# Changing a nanobody against acyl carrier protein, trial by trial

The target was an acyl carrier protein from Eubacteriales: MILAKIKKIVDQQFIYEGELNERTKVIDDLGADSLDIPVMVNAIEDEFAIAISNEELFKIRTIGDLMNIIQDKIPEGMNYGKC

The starting binder was a 126-residue nanobody: EVQLVESGGGLVQPGGSLRLSCAASGFTISDYSMSWVRQAPGKGLEWIGRIKRGGRINYNPSLKSLVTISRDNSKNTLYLQMNSLRAEDTATYYCARSEPLTEDWYYRYAYLTVYWGQGTTVTVSS

Modelled complex:
């Protein structure tokens, strides 16, 4: 569910090989450059209605890291239909 | 100093075409990854596409059939060709230069350096 929303965003911005999963490296596997990081994070902030600080941004090495940041910032039991 | 100046925006009718230019100075565009990004009024940034150092071009899949990115290295200029324009393509269009990253970026505390132009506005209206 979180991963599926991340995949939608990643597919709009990156051309990559293989499956997207929590071990996927943003730089080495997705080929992110200095523009890709803030654009992806902005899309994530909009999708989940959260704020990701610059300190947190520099800790995002894998999609799993991103998922953890999102999980810590959204309400528990996110299966209800929020936008 | 690094400068990017977009031009070619303006008013265009629906169904029309427009070519935007991004003149670069202070660096050689073929040495860097160059991108087009747009922002519609009241909305966030939307990535359009990128041309990498080696000339490989990647596009936002939802825009791929409408746009073409190219560059002329002799003029140090990036282009965005847009076709079959619609009202929803009304936006400010920016070109940007980005820097490659490696996994040691996290260790070295590297900055996220992006150079942006000031943008050029496209209005699609009858």
């Amino acid at each position: 569910m979180i991963l599926a929303k991340i995949k939608k965003i990643v597919d709009q911005q990156f051309i990559y090989e293989g499956e997207l999963n929590e071990r996927t490296k943003v730089i080495d596997d997705l080929g992110a450059d200095s523009l890709d990081i803030p654009v992806m994070v902005n899309a994530i902030e909009d999708e989940f209605a959260i704020a990701i600080s610059n300190e947190e941004l520099f800790k995002i090495r894998t999609i799993g890291d991103l998922m953890n940041i999102i999980q810590d910032k959204i309400p528990e039991g996110m299966n209800y239909g929020k936008c | 100093e690094v400068q990017l100046v977009e031009s070619g925006g303006g008013l265009v009718q629906p169904g029309g075409s427009l070519r935007l230019s991004c003149a670069a100075s202070g660096f050689t565009i073929s040495d860097y990854s160059m991108s087009w990004v747009r922002q519609a009024p009241g909305k966030g940034l939307e990535w359009i596409g990128r041309i990498k150092r080696g000339g490989r071009i990647n596009y936002n899949p939802s825009l791929k059939s409408l746009v073409t990115i190219s560059r002329d290295n002799s003029k140090n200029t990036l282009y965005l060709q847009m076709n079959s324009l619609r009202a929803e393509d009304t936006a400010t269009y920016y070109c940007a230069r980005s820097e490659p990253l490696t996994e040691d970026w996290y260790y070295r505390y590297a900055y996220l350096t992006v150079y942006w132009g000031q943008g050029t506005t496209v209005t699609v209206s009858s």

The site included a helical stretch of the target where the greasy Leu35, Ile37 and Pro38 sat beside Asp36, just after the loop residues Asp33 and Ser34. Nearby, the target offered more hydrophobic surface at Ile27, Leu57, Phe58 and Ile60, flanked by Asp28 and Arg61. The nanobody approached mainly through its third binding loop, CDR3, while CDR2 and the framework reached target Gln12, Gln13 and Ile15.

Nothing was measured in a lab: the structures and binding effects were all computed. Numbering runs sequentially along each chain, not by an antibody scheme, and every change was made in the binder.

## 1. Leu101→Gly

Leu101, in CDR3, nestled against target Ile27, Asp33, Ser34 and Ile37. Placed in the starting design, glycine shifted predicted binding sharply for the worse. No reliable pose emerged, but losing the side chain probably left a hydrophobic patch uncovered.

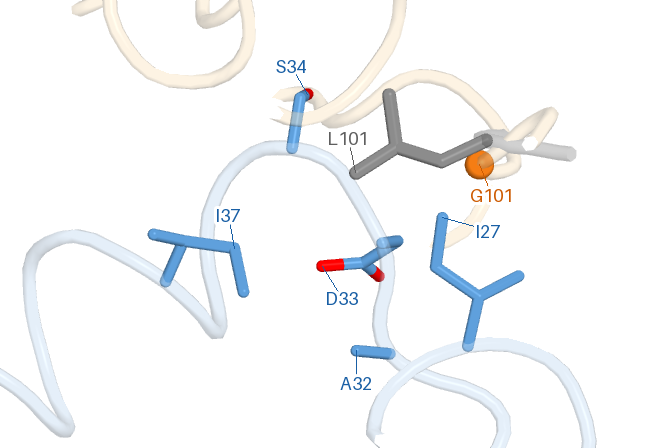
Leu101→Gly is shown near target Ile27, Asp33, Ser34 and Ile37, with close-ups using gray for the old side chain, orange for the new and blue for the target. Here and below, any dashes link polar atoms that lie close in one sampled model; the text goes by what most predictions agree on, which may be fewer bonds.

## 2. Leu101→His

Histidine put a polar ring in place of the same leucine, beside target Ile27 and Ile37. The complex was predicted to bind far less tightly than the starting design. Its pose was uncertain, though the result suggested that bulk alone could not stand in for leucine.

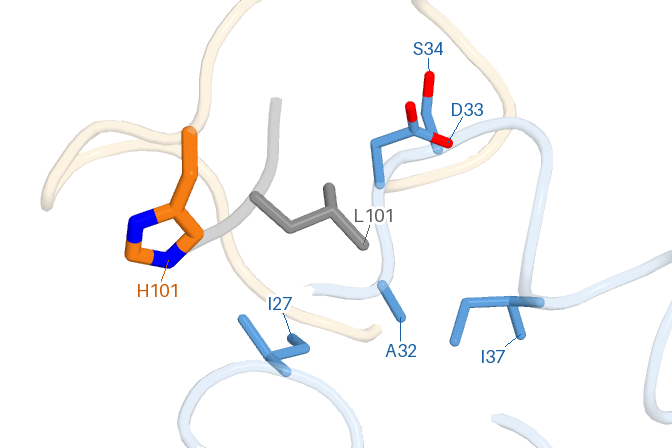
Leu101→His appears beside target Ile27, Asp33, Ser34 and Ile37.

## 3. Ser35→Asp, Leu101→Tyr and Tyr107→Asp

Alongside Leu101, this trial changed Ser35 in CDR1, which grazed target Leu35, and Tyr107 in CDR3, which grazed target Arg61. Modelled engagement waned steeply, and the variant could not be placed with confidence. Losing the leucine was a plausible cause, but the three changes could not be separated.

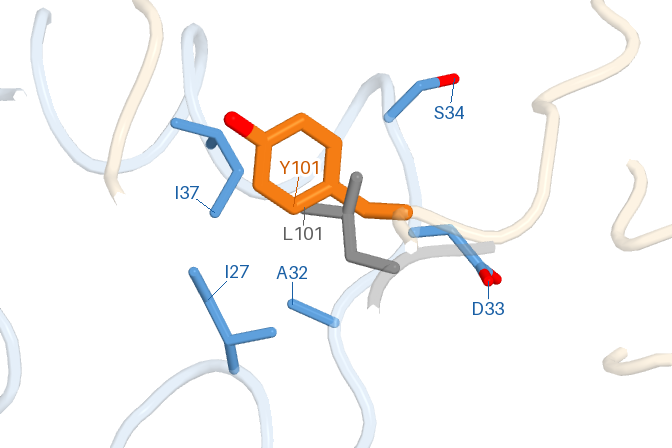
Leu101→Tyr is drawn with target Ile27, Asp33, Ser34 and Ile37.

## 4. Tyr111→Pro

Tyr111, in CDR3, had no lasting contact with the target. Proline boosted predicted affinity, and this variant became the best design so far.

The proline made no steady contact either, but binder Tyr109 now rested on target Phe58, while binder Trp105 left target Ile27. Proline restricts the backbone, so it may have favored a loop shape that suited the site.

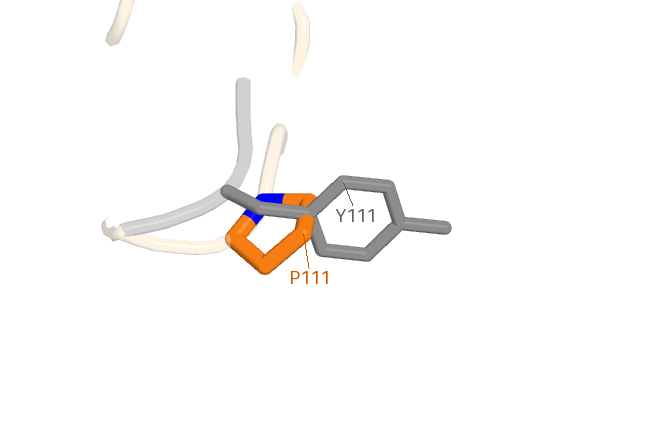
Tyr111→Pro is shown with no target residue near enough to draw.

## 5. Tyr107→Glu

In the design carrying Pro111, binder Tyr107 lay against target Arg61 and hydrogen-bonded to it. Glutamate left predicted binding about where it was and was not adopted. It formed a salt bridge with that arginine, and binder Pro61 gained contact with target Asp11. One polar interaction had apparently replaced another of similar worth.

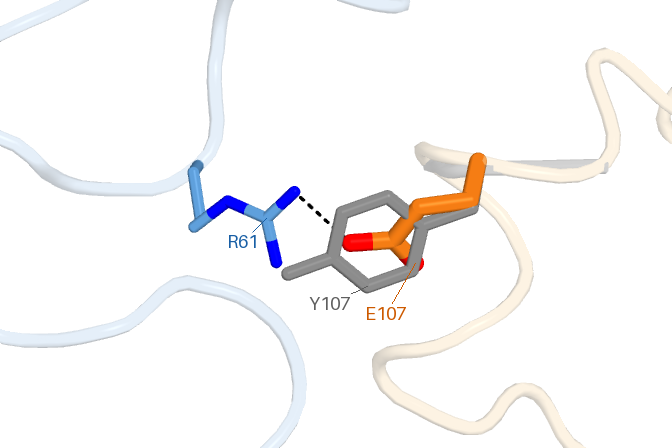
Tyr107→Glu appears beside target Arg61.

## 6. Leu101→Asp, Tyr109→Leu and Ala110→Gly

Within CDR3, Leu101 covered the patch around target Ile27 and Ile37, while Tyr109 leaned on target Phe58 and Ala110 brushed it. The variant was predicted to bind far less tightly than the best design so far, and had no dependable pose. A carboxylate between isoleucines and next to target Asp33 was likely unwelcome, though the other changes may have contributed.

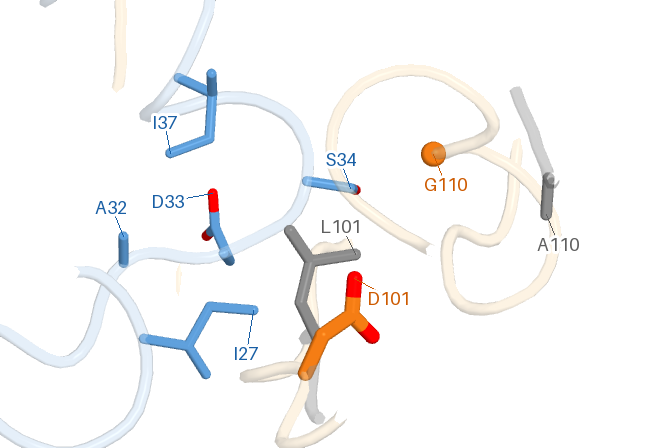
Leu101→Asp and Ala110→Gly are shown with target Ile27, Asp33, Ser34 and Ile37.

## 7. Thr102→Trp

Thr102, in CDR3, only skimmed target Ile27. With tryptophan there, computed engagement waned. The large ring made no more of that contact, and binder Trp105 lost its packing against target Ile37. The added bulk may have disturbed the loop for nothing in return.

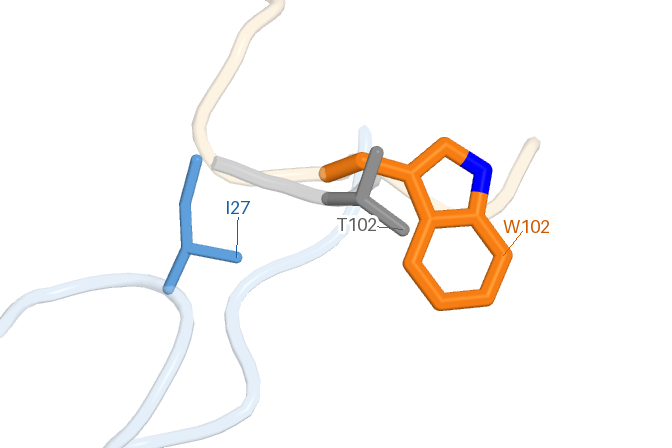
Thr102→Trp is drawn beside target Ile27.

## 8. Glu103→Asp

Glu103, in CDR3, lay against target Asp28 despite their shared charge, and formed a salt bridge with target Arg61. Shortening it to aspartate compromised predicted affinity.

Asp103 stayed near the like charge but lost both the packing and the bridge, and binder Trp105 came away from target Leu57. Glutamate's extra carbon probably supplied the reach for an attraction that offset the repulsion.

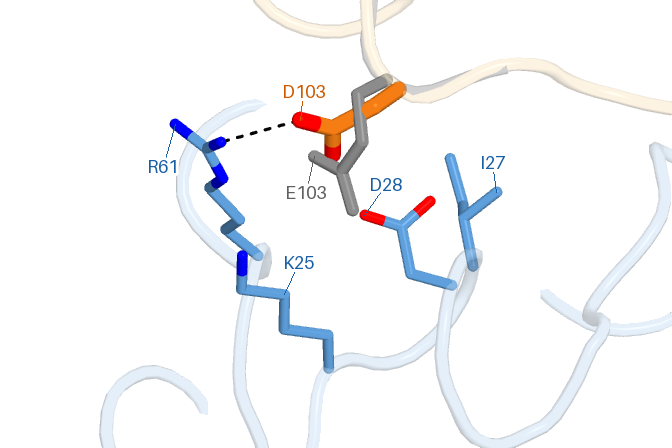
Glu103→Asp appears among target Lys25, Ile27, Asp28 and Arg61.

## 9. Arg108→Ser

Arg108, in CDR3, made no consistent contact with the target. Serine shifted predicted binding favorably and joined Pro111 in the best design so far. It made no consistent contact either, so the contacts did not explain the gain.

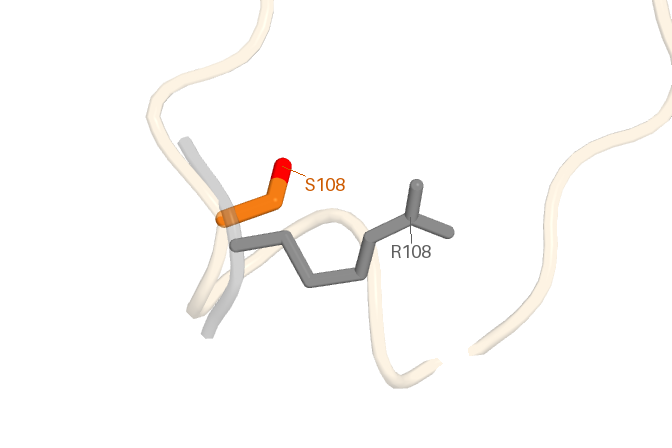
Arg108→Ser is shown with no target residue within drawing range.

## 10. Ser35→Arg

Binder Ser35, in CDR1, lightly touched target Leu35. The arginine variant was predicted to bind less tightly than the best design so far.

Arg35 packed against that leucine and formed salt bridges with target Asp33 and Asp36. However, binder Arg50 lost its bridge to target Asp33, and binder Leu45 its backbone hydrogen bond to target Asn42. Crowding a second arginine into this spot may have cost more than the new bridges returned.

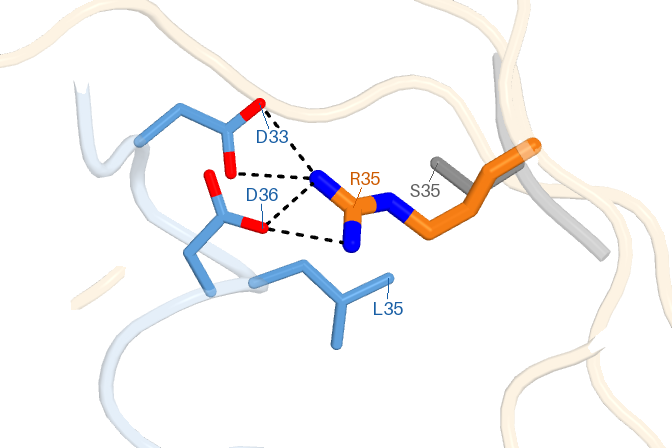
Ser35→Arg is drawn with target Asp33, Leu35 and Asp36.

## 11. Asn58→Arg, Ser98→Ala and Leu112→His

Asn58, in CDR2, rested on target Ile15. In CDR3, Ser98 hydrogen-bonded to target Asp33 and touched target Leu35, while Leu112 covered target Ser34, Ile37 and Pro38. Predicted engagement fell heavily, leaving no trustworthy pose. Removing a hydroxyl and making a greasy contact polar could each have hurt, but no change was isolated.

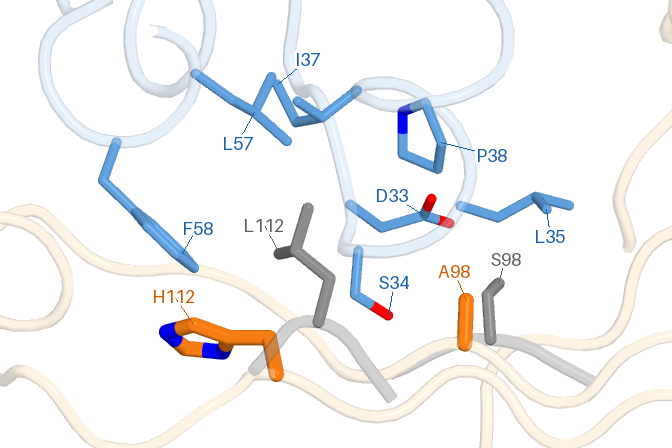
Ser98→Ala and Leu112→His appear with target Asp33, Ser34, Leu35, Ile37 and Pro38.

## 12. Arg50→Asn

Arg50, in CDR2, formed salt bridges with target Asp33 and Asp36. Asparagine essentially spared predicted affinity, and was not carried forward. It had no stable target contact, which suggested that the bridges gave little net benefit, perhaps because pairing charges means stripping water from them.

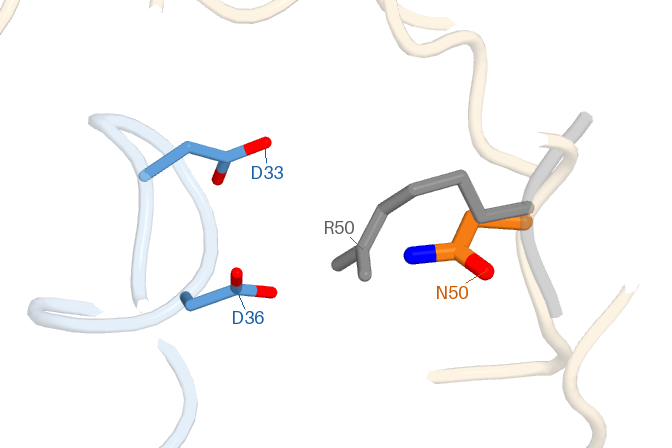
Arg50→Asn is shown near target Asp33 and Asp36.

## 13. Tyr109→Leu

By now, Tyr109 in CDR3 only brushed target Phe58. Leucine left modelled binding roughly unchanged and was not kept. It touched the phenylalanine just as lightly, which probably explained the tolerance. Binder Leu45 gained packing against target Asn42, and binder Asn60 a hydrogen bond to the backbone of target Gln12, without evident benefit.

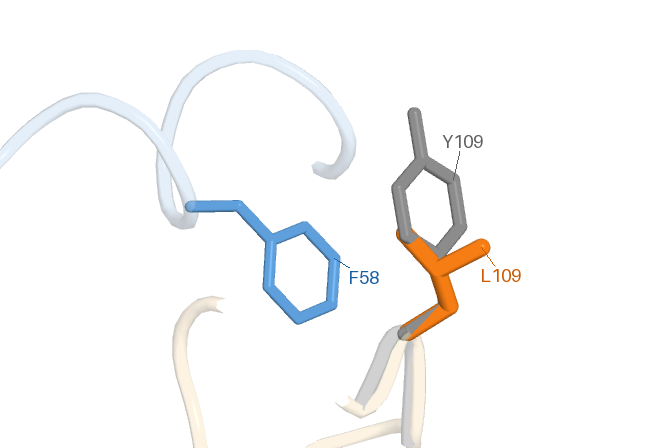
Tyr109→Leu appears beside target Phe58.

## 14. Tyr106→Ser

Tyr106, in CDR3, fitted against target Ile27, Phe58, Ile60 and Arg61, and hydrogen-bonded to the backbone of target Ile60. The serine variant was predicted to bind far less tightly than the best design so far.

Serine reached only the arginine, and binder Leu45 lost its backbone hydrogen bond to target Asn42. A hydroxyl was apparently of little use without the ring that positioned it and covered the hydrophobic surface.

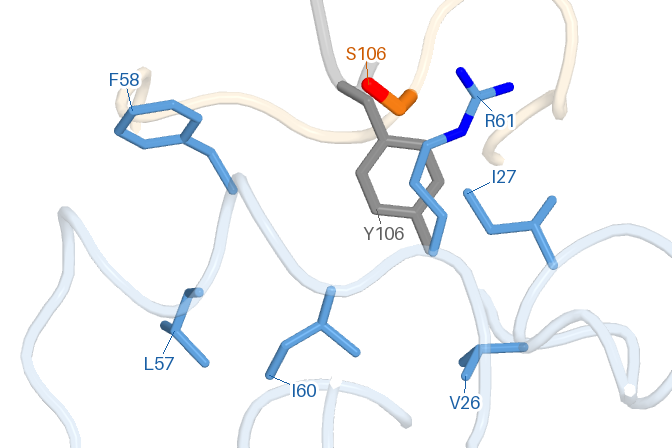
Tyr106→Ser is drawn with target Ile27, Phe58, Ile60 and Arg61.

## 15. Leu101→Phe, Trp105→Lys and Tyr106→Gln

Trp105 lay against target Ile37, Leu57 and Phe58, adjoining the surfaces covered by its CDR3 neighbors Leu101 and Tyr106. With all three replaced, computed engagement dropped sharply and no convincing pose was found. Trading aromatic rings for polar chains likely stripped away hydrophobic packing, though the blame could not be apportioned.

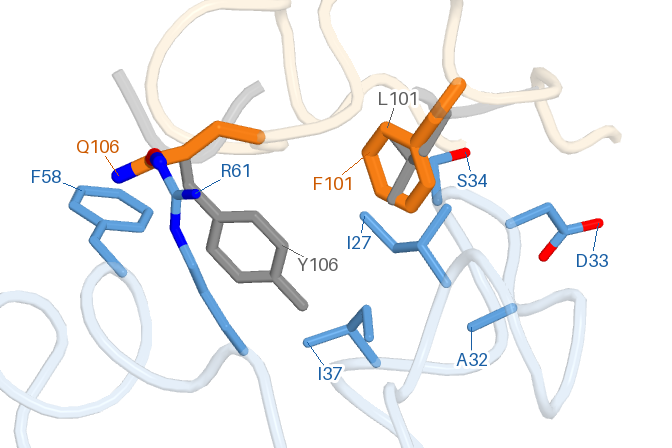
Leu101→Phe and Tyr106→Gln are shown with target Ile27, Ser34, Ile37, Phe58 and Arg61.

## 16. Tyr106→Trp

This change enlarged the ring at Tyr106, which sat among target Ile27, Phe58, Ile60 and Arg61. It compromised predicted affinity.

Tryptophan kept that packing and added target Ile37, but lost the hydrogen bond to the backbone of target Ile60. Binder Glu103 also traded its bridge with target Arg61 for a hydrogen bond to the backbone of target Asp28. Together with serine's larger loss, this suggested that both the ring and its well-placed hydroxyl mattered.

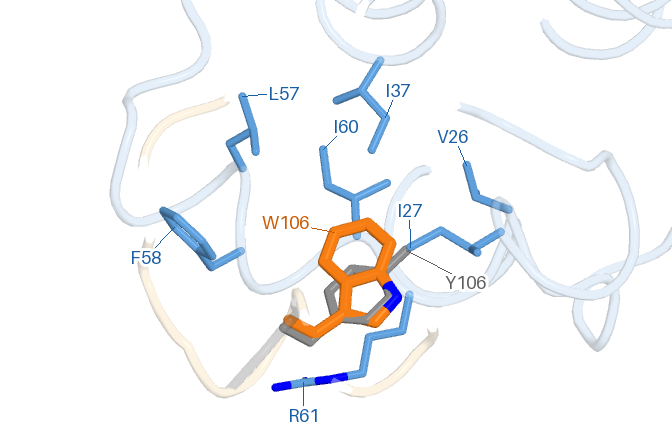
Tyr106→Trp appears among target Ile27, Ile37, Phe58, Ile60 and Arg61.

## 17. Glu99→Pro

Glu99, in CDR3, used its main chain to hydrogen-bond with target Ser34, including a backbone-to-backbone link. Proline shifted predicted binding strongly for the worse, with no reliable pose. Because proline lacks an amide hydrogen and limits backbone angles, it probably broke this pairing.

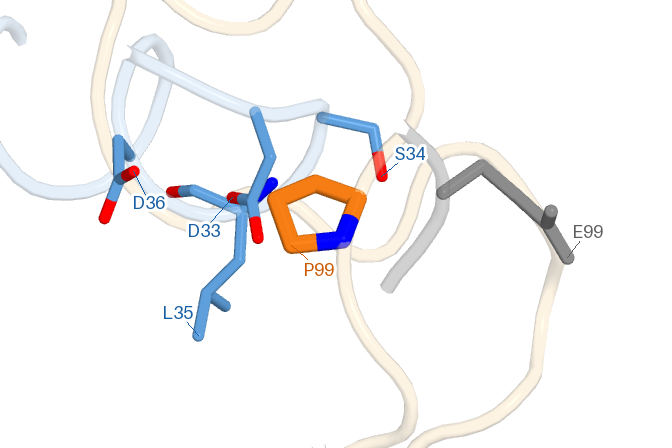
Glu99→Pro is laid onto the earlier design's pose, beside target Asp33, Ser34, Leu35 and Asp36.

## 18. Leu101→Phe

Here phenylalanine was the only change, replacing the leucine that touched target Ile27, Asp33, Ser34 and Ile37. The complex was predicted to bind far less tightly than the best design so far.

Phenylalanine touched the same residues, but binder Trp105 moved from target Ile37 to Ile27, and binder Glu103 lost both its closeness to the charge of target Asp28 and its bridge to target Arg61. Since glycine and histidine had also fared badly, the spot seemed to need leucine's shape as well as its greasiness.

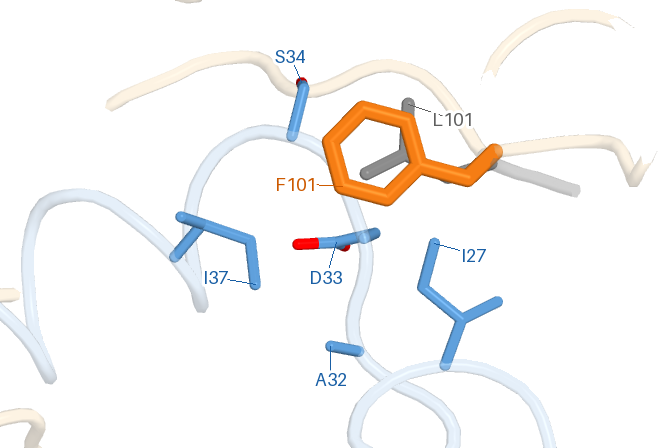
Leu101→Phe is drawn with target Ile27, Asp33, Ser34 and Ile37.

## 19. Tyr107→Glu, Tyr109→Gly and Ala110→Val

In CDR3, Tyr107 leaned on and hydrogen-bonded to target Arg61, while Tyr109 and Ala110 grazed target Phe58. Predicted engagement intensified, and all three changes were kept.

Glu107 formed a salt bridge with the arginine, while Gly109 and Val110 still only grazed the phenylalanine. Binder Leu45 gained packing against target Asn42, and binder Glu103 a hydrogen bond to the backbone of target Asp28. Tyr107→Glu alone had been neutral in an earlier design, so the gain may have come from the other changes or from the combination.

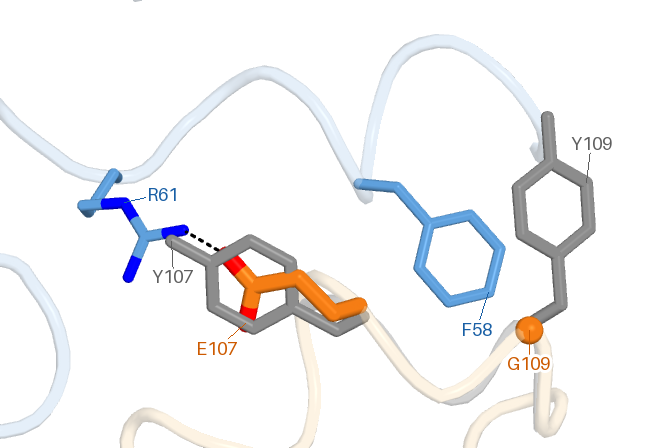
Tyr107→Glu and Tyr109→Gly appear with target Phe58 and Arg61.

## The final design

The best design overall came from trial 19 and was predicted to bind far better than the start. It carried Tyr107→Glu, Arg108→Ser, Tyr109→Gly, Ala110→Val and Tyr111→Pro.

Its sequence was: EVQLVESGGGLVQPGGSLRLSCAASGFTISDYSMSWVRQAPGKGLEWIGRIKRGGRINYNPSLKSLVTISRDNSKNTLYLQMNSLRAEDTATYYCARSEPLTEDWYESGVPLTVYWGQGTTVTVSS

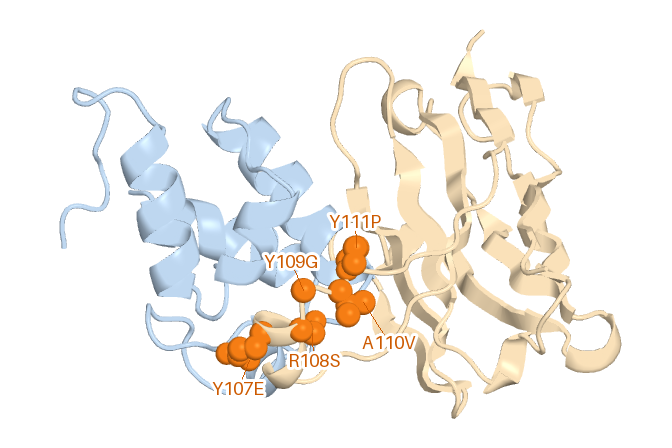
The whole final complex is shown with the target in pale blue, the binder in pale orange and the side chains that differ from the start as orange spheres.

## What this target wants from a binder

The predictions favor a closely fitted CDR3 core: leucine at binder position 101 against target Ile27, tyrosine at 106 reaching the backbone of target Ile60, and a main chain at 99 free to pair with target Ser34. At 103, they prefer glutamate, long enough to reach target Arg61. Binder Trp105, Leu112, Val114 and Trp116 covered further hydrophobic surface, though none was tested alone.

The predicted gains came from binder positions 107 to 111, which mostly made little direct contact. Serine at 108 and proline at 111 each helped, while Glu107, Gly109 and Val110 helped as a group.

The predictions argue against replacing binder Leu101 or Tyr106, shortening Glu103, or introducing proline at 99, tryptophan at 102 or arginine at 35. They also give little reason to chase salt bridges with target Asp33 and Asp36, since adding them did not help and removing them made little difference.